# Redesigning a minibinder for a Leptospirillum copper-binding protein

The target was a copper-binding protein from Leptospirillum.

Target sequence: MAGVLGMVLSGTLALADDMGGGMGDMNGMSNMSSGMGSSSSSPAVGHGKGVVKSLDTKAGTVTITHGPIKEFGWKGMTMAFSVKHRSFLSSLKKGEQVQFDVIQDNNGPVITKIEERP

Starting minibinder: SERAAALIIMEAAREAIKEGTEGAFMRVMNRVRQLFPIPPPPYEVALFDYNKLRKEGKLSKKTIRKVLEKMLRDFVEYFAPPQ

A model of the two together, with the target as the first chain:
């Protein structure tokens, strides 16, 4: 049975992906100039400022009460973010004012840079 | 308009709550991505909560419904007119 269940692949490394249409050179030809940097990377980087409400070093997350994030058209909100590197959390404390860069990833928002604000 | 899109999502979430399945949740989330070029915070909160439950092995009809109910409430509040 199996084969029709491509959904199993959602957690799977790359069995079908690696192979697939990735080799169909059709789309790459129109971007032959390497200077274009076919950066299919979609996630805009948001810039946020806020106060650390809590940390969960075990989960690798931080909860921040933040203001608007203009690049995303977001109003302010309190929400949790994963961190790209767990080491970010060791330099943070509850109540600290921070500024951060965030992307919207397939598994939720991820902080890619965070630092204390004066 | 974002409010019109939000109303569509709120309706879809109400229907998905009745079903309470992973498929229903994913359909609502896909609908948000179709209607919002950049997903709003309620979407990200719901995605975060869902993935945490999945990693912990706690997905069930009850917990999926709770995520969807919270998402619905968050959409209502986030896109409410200023008071």
């Amino acid at each position: 049975m199996a084969g029709v269940l491509g959904m199993v692949l959602s957690g799977t490394l790359a069995l079908a992906d690696d192979m697939g249409g990735g080799m169909g050179d059709m789309n790459g030809m129109s971007n032959m100039s390497s200077g274009m940097g076919s950066s299919s990377s979609s996630p805009a980087v948001g810039h946020g400022k806020g106060v650390v409400k809590s940390l969960d070093t075990k989960a690798g997350t931080v909860t921040i009460t933040h203001g608007p994030i203009k690049e995303f058209g977001w109003k302010g909100m309190t929400m949790a973010f994963s961190v790209k590197h767990r080491s970010f959390l060791s330099s943070l404390k509850k109540g600290e004012q921070v500024q951060f860069d965030v992307i919207q990833d397939n598994n939720g928002p991820v902080i890619t840079k965070i630092e204390e604000r004066p | 308009s974002e409010r019109a899109a939000a109303l569509i999502i709120m309706e879809a979430a109400r229907e998905a709550i009745k079903e309470g399945t992973e498929g229903a949740f994913m359909r609502v989330m896909n609908r948000v991505r179709q209607l919002f070029p950049i997903p709003p915070p309620p979407y990200e909160v719901a995605l975060f909560d869902y993935n945490k439950l999945r990693k912990e092995g706690k997905l069930s009809k009850k917990t999926i419904r709770k995520v969807l109910e919270k998402m619905l409430r968050d959409f209502v509040e986030y896109f409410a007119p200023p008071q």

Every structure and outcome here came from computational prediction, and none from a laboratory measurement.

Step 1. P41A was flagged as probably binding much more tightly than the starting design. In the binder's third helix, Pro41 had rested against the target's Trp74 and Met77. Alanine kept only Trp74, but the pose shifted and the binder's Phe48 reached the target's Pro109. Removing the rigid proline ring may have let the helix settle more favorably. This variant became the template, the best design so far and the base for the next replacement.

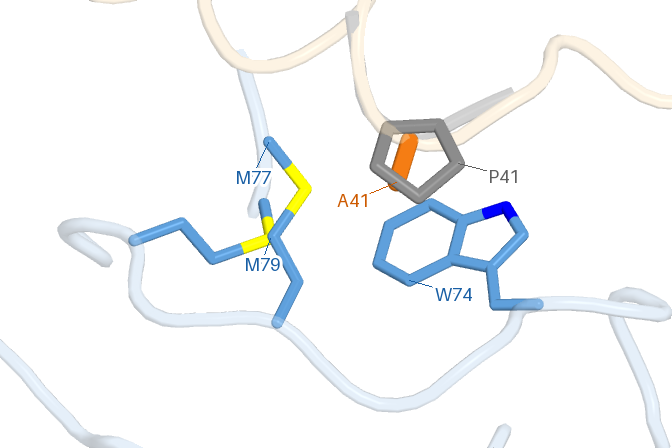
P41A beside the target's Trp74, Met77 and Met79, with the old side chain gray, the new one orange and target residues blue. Each close-up shows one of several predicted models, with close polar atoms joined by dashes; the text goes by what most predictions agree on, which may be fewer bonds.

Step 2. Relative to the template, V76A made the predicted interaction stronger. Neither valine nor alanine at this position in the binder's fourth helix had a consistent contact with the target. The pose moved, but the contacts offered no explanation for the gain. V76A was carried forward.

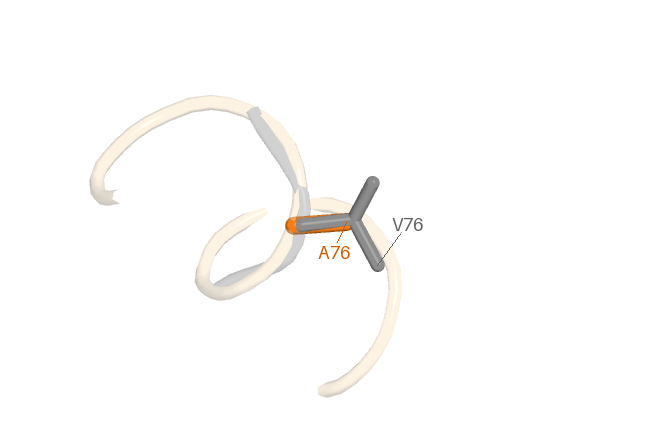
V76A, with the old binder laid onto the new pose and no target residue close enough to draw.

Step 3. The L7Y variant's predicted affinity was roughly maintained. Leu7, in the binder's first helix, had no lasting hold on the target, and the larger, aromatic tyrosine found none either, despite a shift in pose. The template kept its leucine.

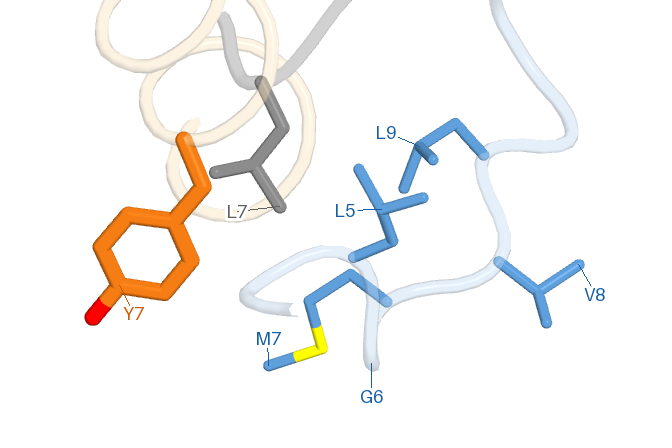
L7Y with the target's Leu5, Met7, Val8 and Leu9.

Step 4. E44Y was flagged as probably much looser than the template. Glu44, in the third helix, had lain against the target's Trp74, Gln104 and Pro109 and hydrogen-bonded to Gln104. Tyrosine kept all of this and added Gly108. As the pose shifted, the binder's Pro42 also picked up Met77, but its Pro39 lost a backbone hydrogen bond to Gln104, Val45 left Met79, and Leu47 left Gly108. The bulky ring seemed to fit at its neighbors' expense, so Glu44 stayed.

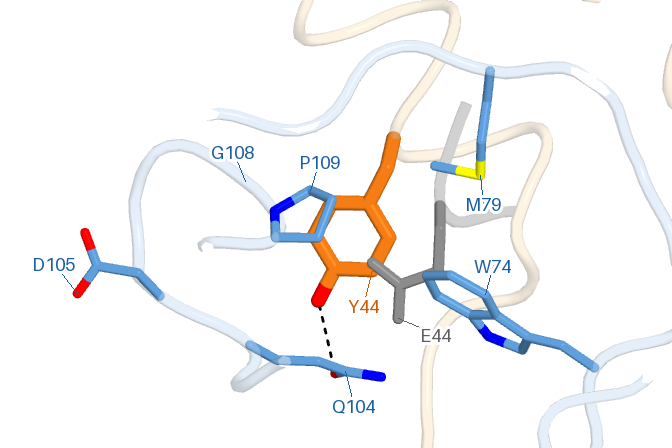
E44Y among the target's Trp74, Gln104, Gly108 and Pro109.

Step 5. Compared with the template, A41G left the modelled interaction far weaker. Alanine had sat against the target's Trp74, whereas glycine, in a shifted pose, only grazed Trp74, Met77 and Met79. Glycine has no methyl group to offer the tryptophan ring and tends to destabilize helices, and either could have contributed. Ala41 was retained.

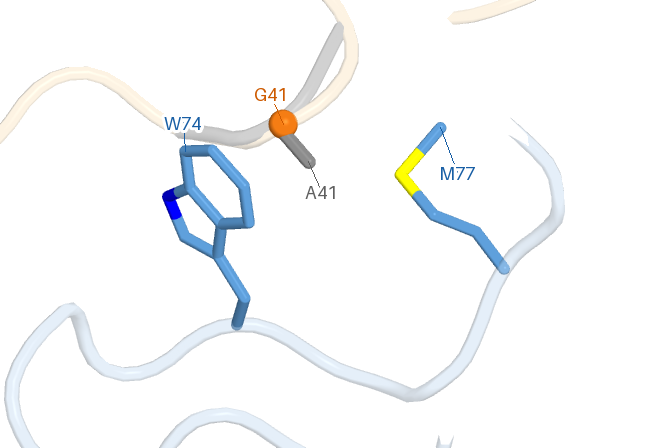
A41G near the target's Trp74 and Met77, with the old binder laid onto the new pose.

Step 6. Predicted affinity fell sharply for the A41K variant. With lysine in place of the alanine that met the target's Trp74, the binder could not be placed reliably, so there were no new contacts to interpret. A long, charged side chain was plausibly a poor match for this close, nonpolar spot. The replacement was dropped.

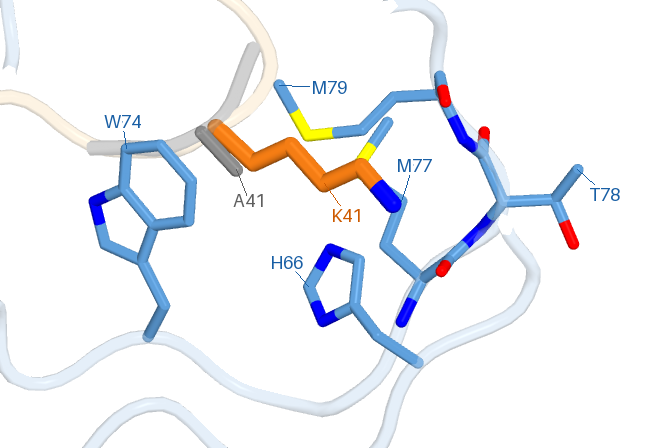
A41K laid onto the earlier design's pose, near the target's His66, Trp74, Met77 and Met79.

Step 7. R27E came out as probably indistinguishable from the template in binding. Arg27, in the binder's second helix, had no persistent target contact, and glutamate merely brushed the target's Leu5 after the pose shifted. Reversing the charge apparently mattered little at a position so loosely involved. The template was unchanged.

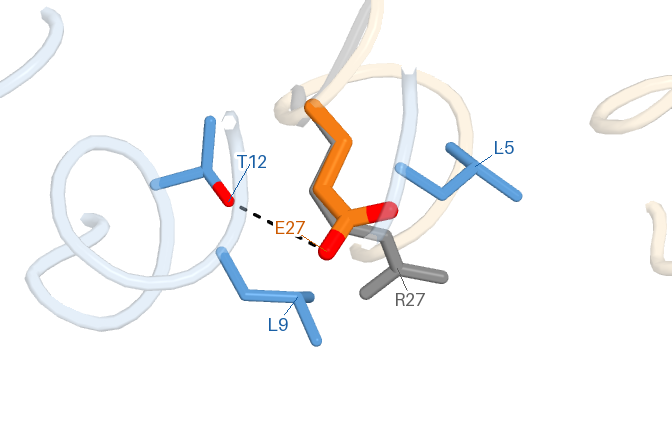
R27E near the target's Leu5, Leu9 and Thr12, with the old binder laid onto the new pose.

Step 8. Against the template, V45W greatly weakened the predicted interaction. Val45, in the third helix, had made a nonpolar contact with the target's Met79. The tryptophan variant gave no trustworthy pose. Its double ring may have been too large for a space that suited valine, although there was no dependable structure to confirm this. Val45 remained.

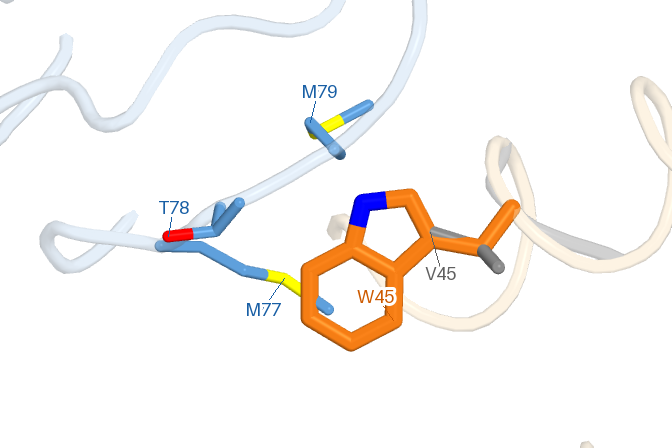
V45W laid onto the earlier design's pose, beside the target's Met77, Thr78 and Met79.

Step 9. The I38S variant's computed affinity decreased steeply. Ile38, in the loop before the third helix, had leaned on the target's Phe72. Serine traded that packing for a hydrogen bond to the Phe72 backbone, and in the shifted pose the binder's Phe48 lost the target's Phe81. The hydrogen bond appeared to be poor compensation for the lost hydrophobic contacts, and isoleucine was kept.

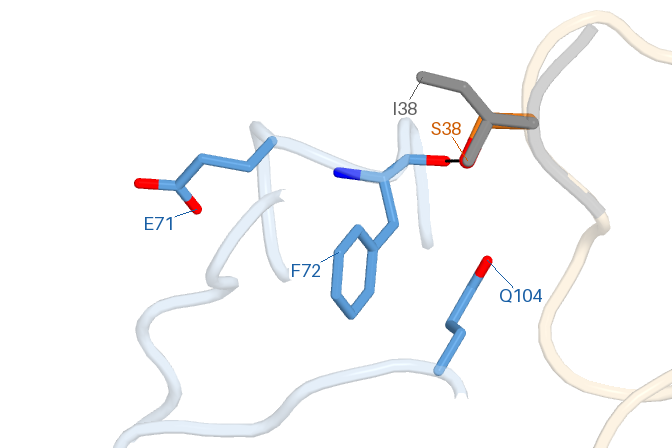
I38S with the target's Glu71, Phe72 and Gln104.

Step 10. E44M was flagged as probably tighter than the template. Methionine gave up the glutamate's hydrogen bond to the target's Gln104, but still packed against Trp74, Gln104 and Pro109 and added Gly108. Its flexible, unbranched chain may have fitted where the stiff tyrosine ring had been disruptive. The binder also adopted a different pose, so the gain could not be pinned on one contact. E44M joined P41A and V76A in the template.

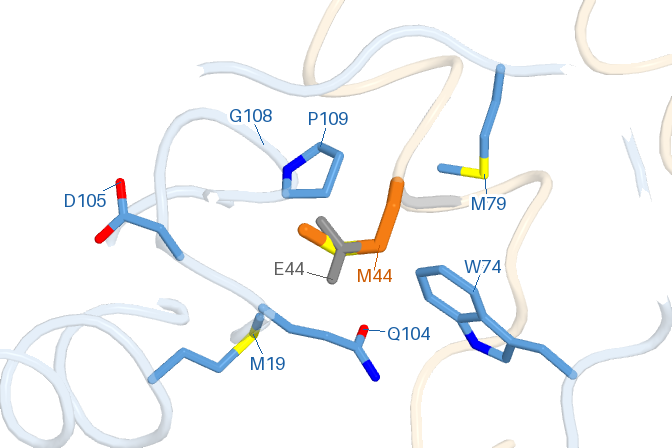
E44M among the target's Trp74, Gln104, Gly108 and Pro109, with the old binder laid onto the new pose.

Step 11. Relative to this template, A41P made the predicted interaction much weaker. Ala41 by now touched the target's Trp74 and Met77, and the restored proline touched the same pair, though in a different pose. The residue's contacts therefore did not explain the loss. Together with step 1, the result suggested that proline's shape or backbone constraint seated the helix less well. Alanine stayed.

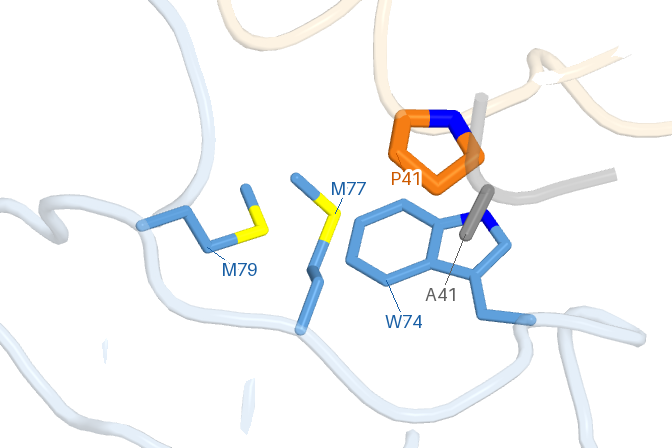
A41P beside the target's Trp74, Met77 and Met79.

Step 12. The N51P variant's expected affinity dropped by a wide margin. Asn51, farther along the third helix, had rested on the target's Asn107, which proline scarcely reached in the shifted pose. Proline cannot donate the backbone hydrogen bond that a helix needs here, so distortion of the helix may have added to the cost. It was not adopted.

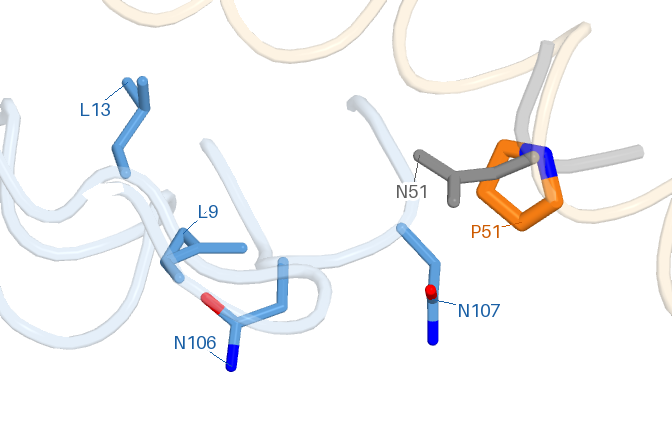
N51P near the target's Asn106 and Asn107.

Step 13. P40L registered as probably far looser in binding than the template. Both proline and leucine at this binder loop position made only glancing contact with the target's Trp74, so direct contacts did not account for the result. The pose shifted, and proline's rigidity may have been holding the loop in shape just ahead of the third helix. Pro40 was retained.

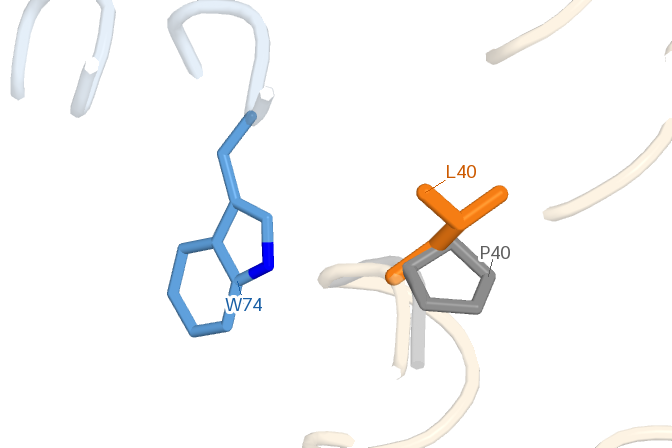
P40L beside the target's Trp74, with the old binder laid onto the new pose.

Step 14. Set against the template, N51K made the modelled interaction neither clearly stronger nor weaker. Lysine preserved the asparagine's packing on the target's Asn107 and added a hydrogen bond to it. With the shift in pose, the binder's Val45 gained Met77 while its Pro39 lost Gln104. These changes may have offset one another, and the template kept Asn51.

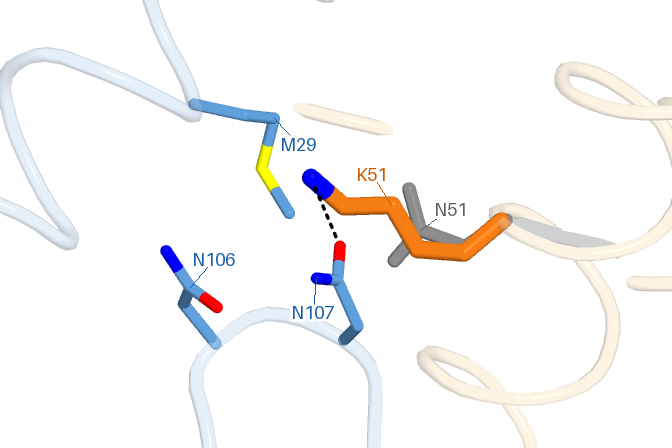
N51K near the target's Asn106 and Asn107, with the old binder laid onto the new pose.

Step 15. The M44D variant's predicted affinity held about level. Aspartate kept methionine's contacts with the target's Trp74, Gln104 and Pro109, lost Gly108, and formed a hydrogen bond to Gln104. The pose shifted, and the binder's Pro39 came away from Gln104. Since a short acid did about as well as methionine, hydrophobicity alone was unlikely to explain step 10. Met44 stayed in the template.

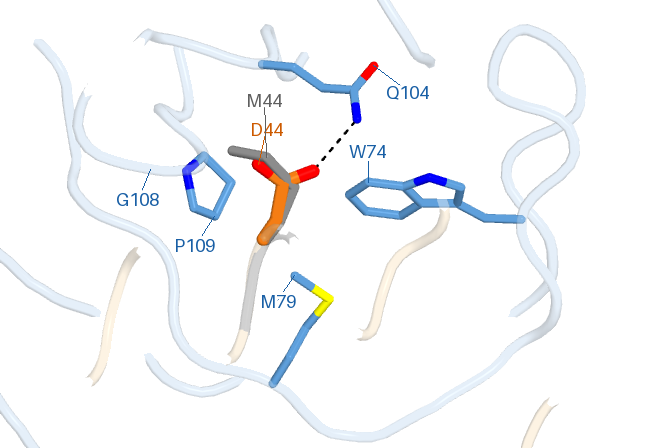
M44D among the target's Trp74, Gln104, Gly108 and Pro109, with the old binder laid onto the new pose.

Step 16. P39K was flagged as probably looser than the template. Pro39, in the binder's loop, had made a backbone hydrogen bond to the target's Trp74 and packed against Gln104. In a shifted pose, lysine kept only the hydrogen bond. The Gln104 contact had also vanished in steps 14 and 15 without a clear net cost, so greater loop flexibility may have been the more important change. Proline was kept.

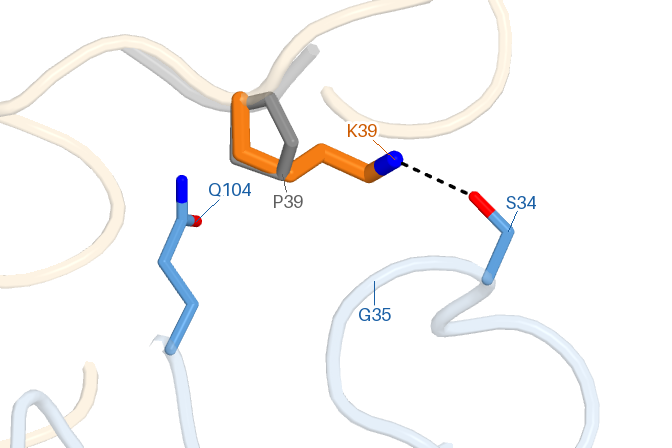
P39K with the target's Ser34, Gly35 and Gln104, with the old binder laid onto the new pose.

Step 17. Relative to the template, F48V made the computed interaction far weaker. From the third helix, the Phe48 ring had spanned the target's Thr61, Ala80, Phe81 and Pro109. Valine only skimmed Ala80, Asn107, Gly108 and Pro109, and the binder took a different pose. The short side chain was probably unable to cover this largely nonpolar patch, and Phe48 remained.

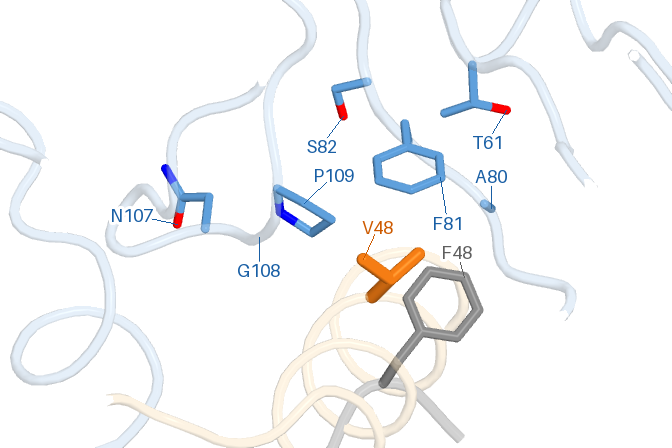
F48V facing the target's Thr61, Ala80, Phe81 and Pro109.

Step 18. The P39T variant's predicted affinity decreased. Threonine retained the backbone hydrogen bond to the target's Trp74 and replaced proline's packing on Gln104 with a hydrogen bond. The pose shifted, and the binder's Val45 gained Met77. Those additions were not enough, which, as with lysine, pointed to a role for the proline ring in shaping the loop. The template was left as it was.

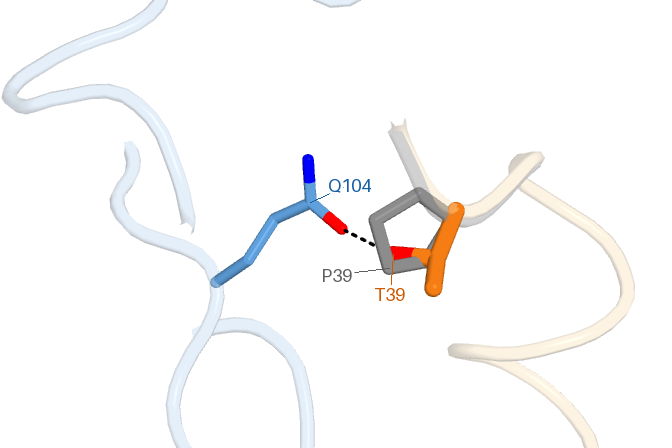
P39T beside the target's Gln104, with the old binder laid onto the new pose.

The best design overall was the template from step 10, carrying P41A, V76A and E44M. It was predicted to bind far better than the starting design, with a confidently modelled interface.

Final minibinder: SERAAALIIMEAAREAIKEGTEGAFMRVMNRVRQLFPIPPAPYMVALFDYNKLRKEGKLSKKTIRKVLEKMLRDFAEYFAPPQ

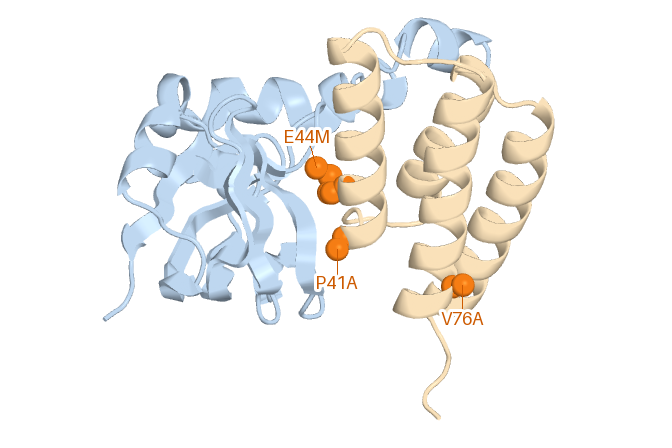
The whole final complex, with the target pale blue, the binder pale orange and the side chains that differ from the start shown as orange spheres.

Against this target, the predictions favored an interface built on the binder's third helix and the loop leading into it. The loop did best with hydrophobic Ile38 against the target's Phe72, followed by Pro39, whose backbone bonded to Trp74, and Pro40. In the helix, the preferred side chains were a small alanine at 41 against Trp74 and Met77, a compact valine at 45 against Met79, and a large aromatic Phe48 across Thr61, Ala80, Phe81 and Pro109.

There was more freedom at binder position 44, where methionine or aspartate suited the site between the target's Trp74, Gln104 and Pro109, and at 51, where asparagine or lysine could meet Asn107. Alanine was favored over valine at 76 for reasons the contacts did not reveal. The binder's Leu47, against target residues 106 to 108, and Tyr78, against Lys75 and Met77, also contributed contacts but were never varied.

The predictions argued against bulky rings at binder positions 44 and 45, proline at 41 or 51, glycine or lysine at 41, shrinking Ile38 or Phe48, and replacing Pro39 or Pro40. Well-fitted packing and a firm loop seemed to count for more than an added hydrogen bond.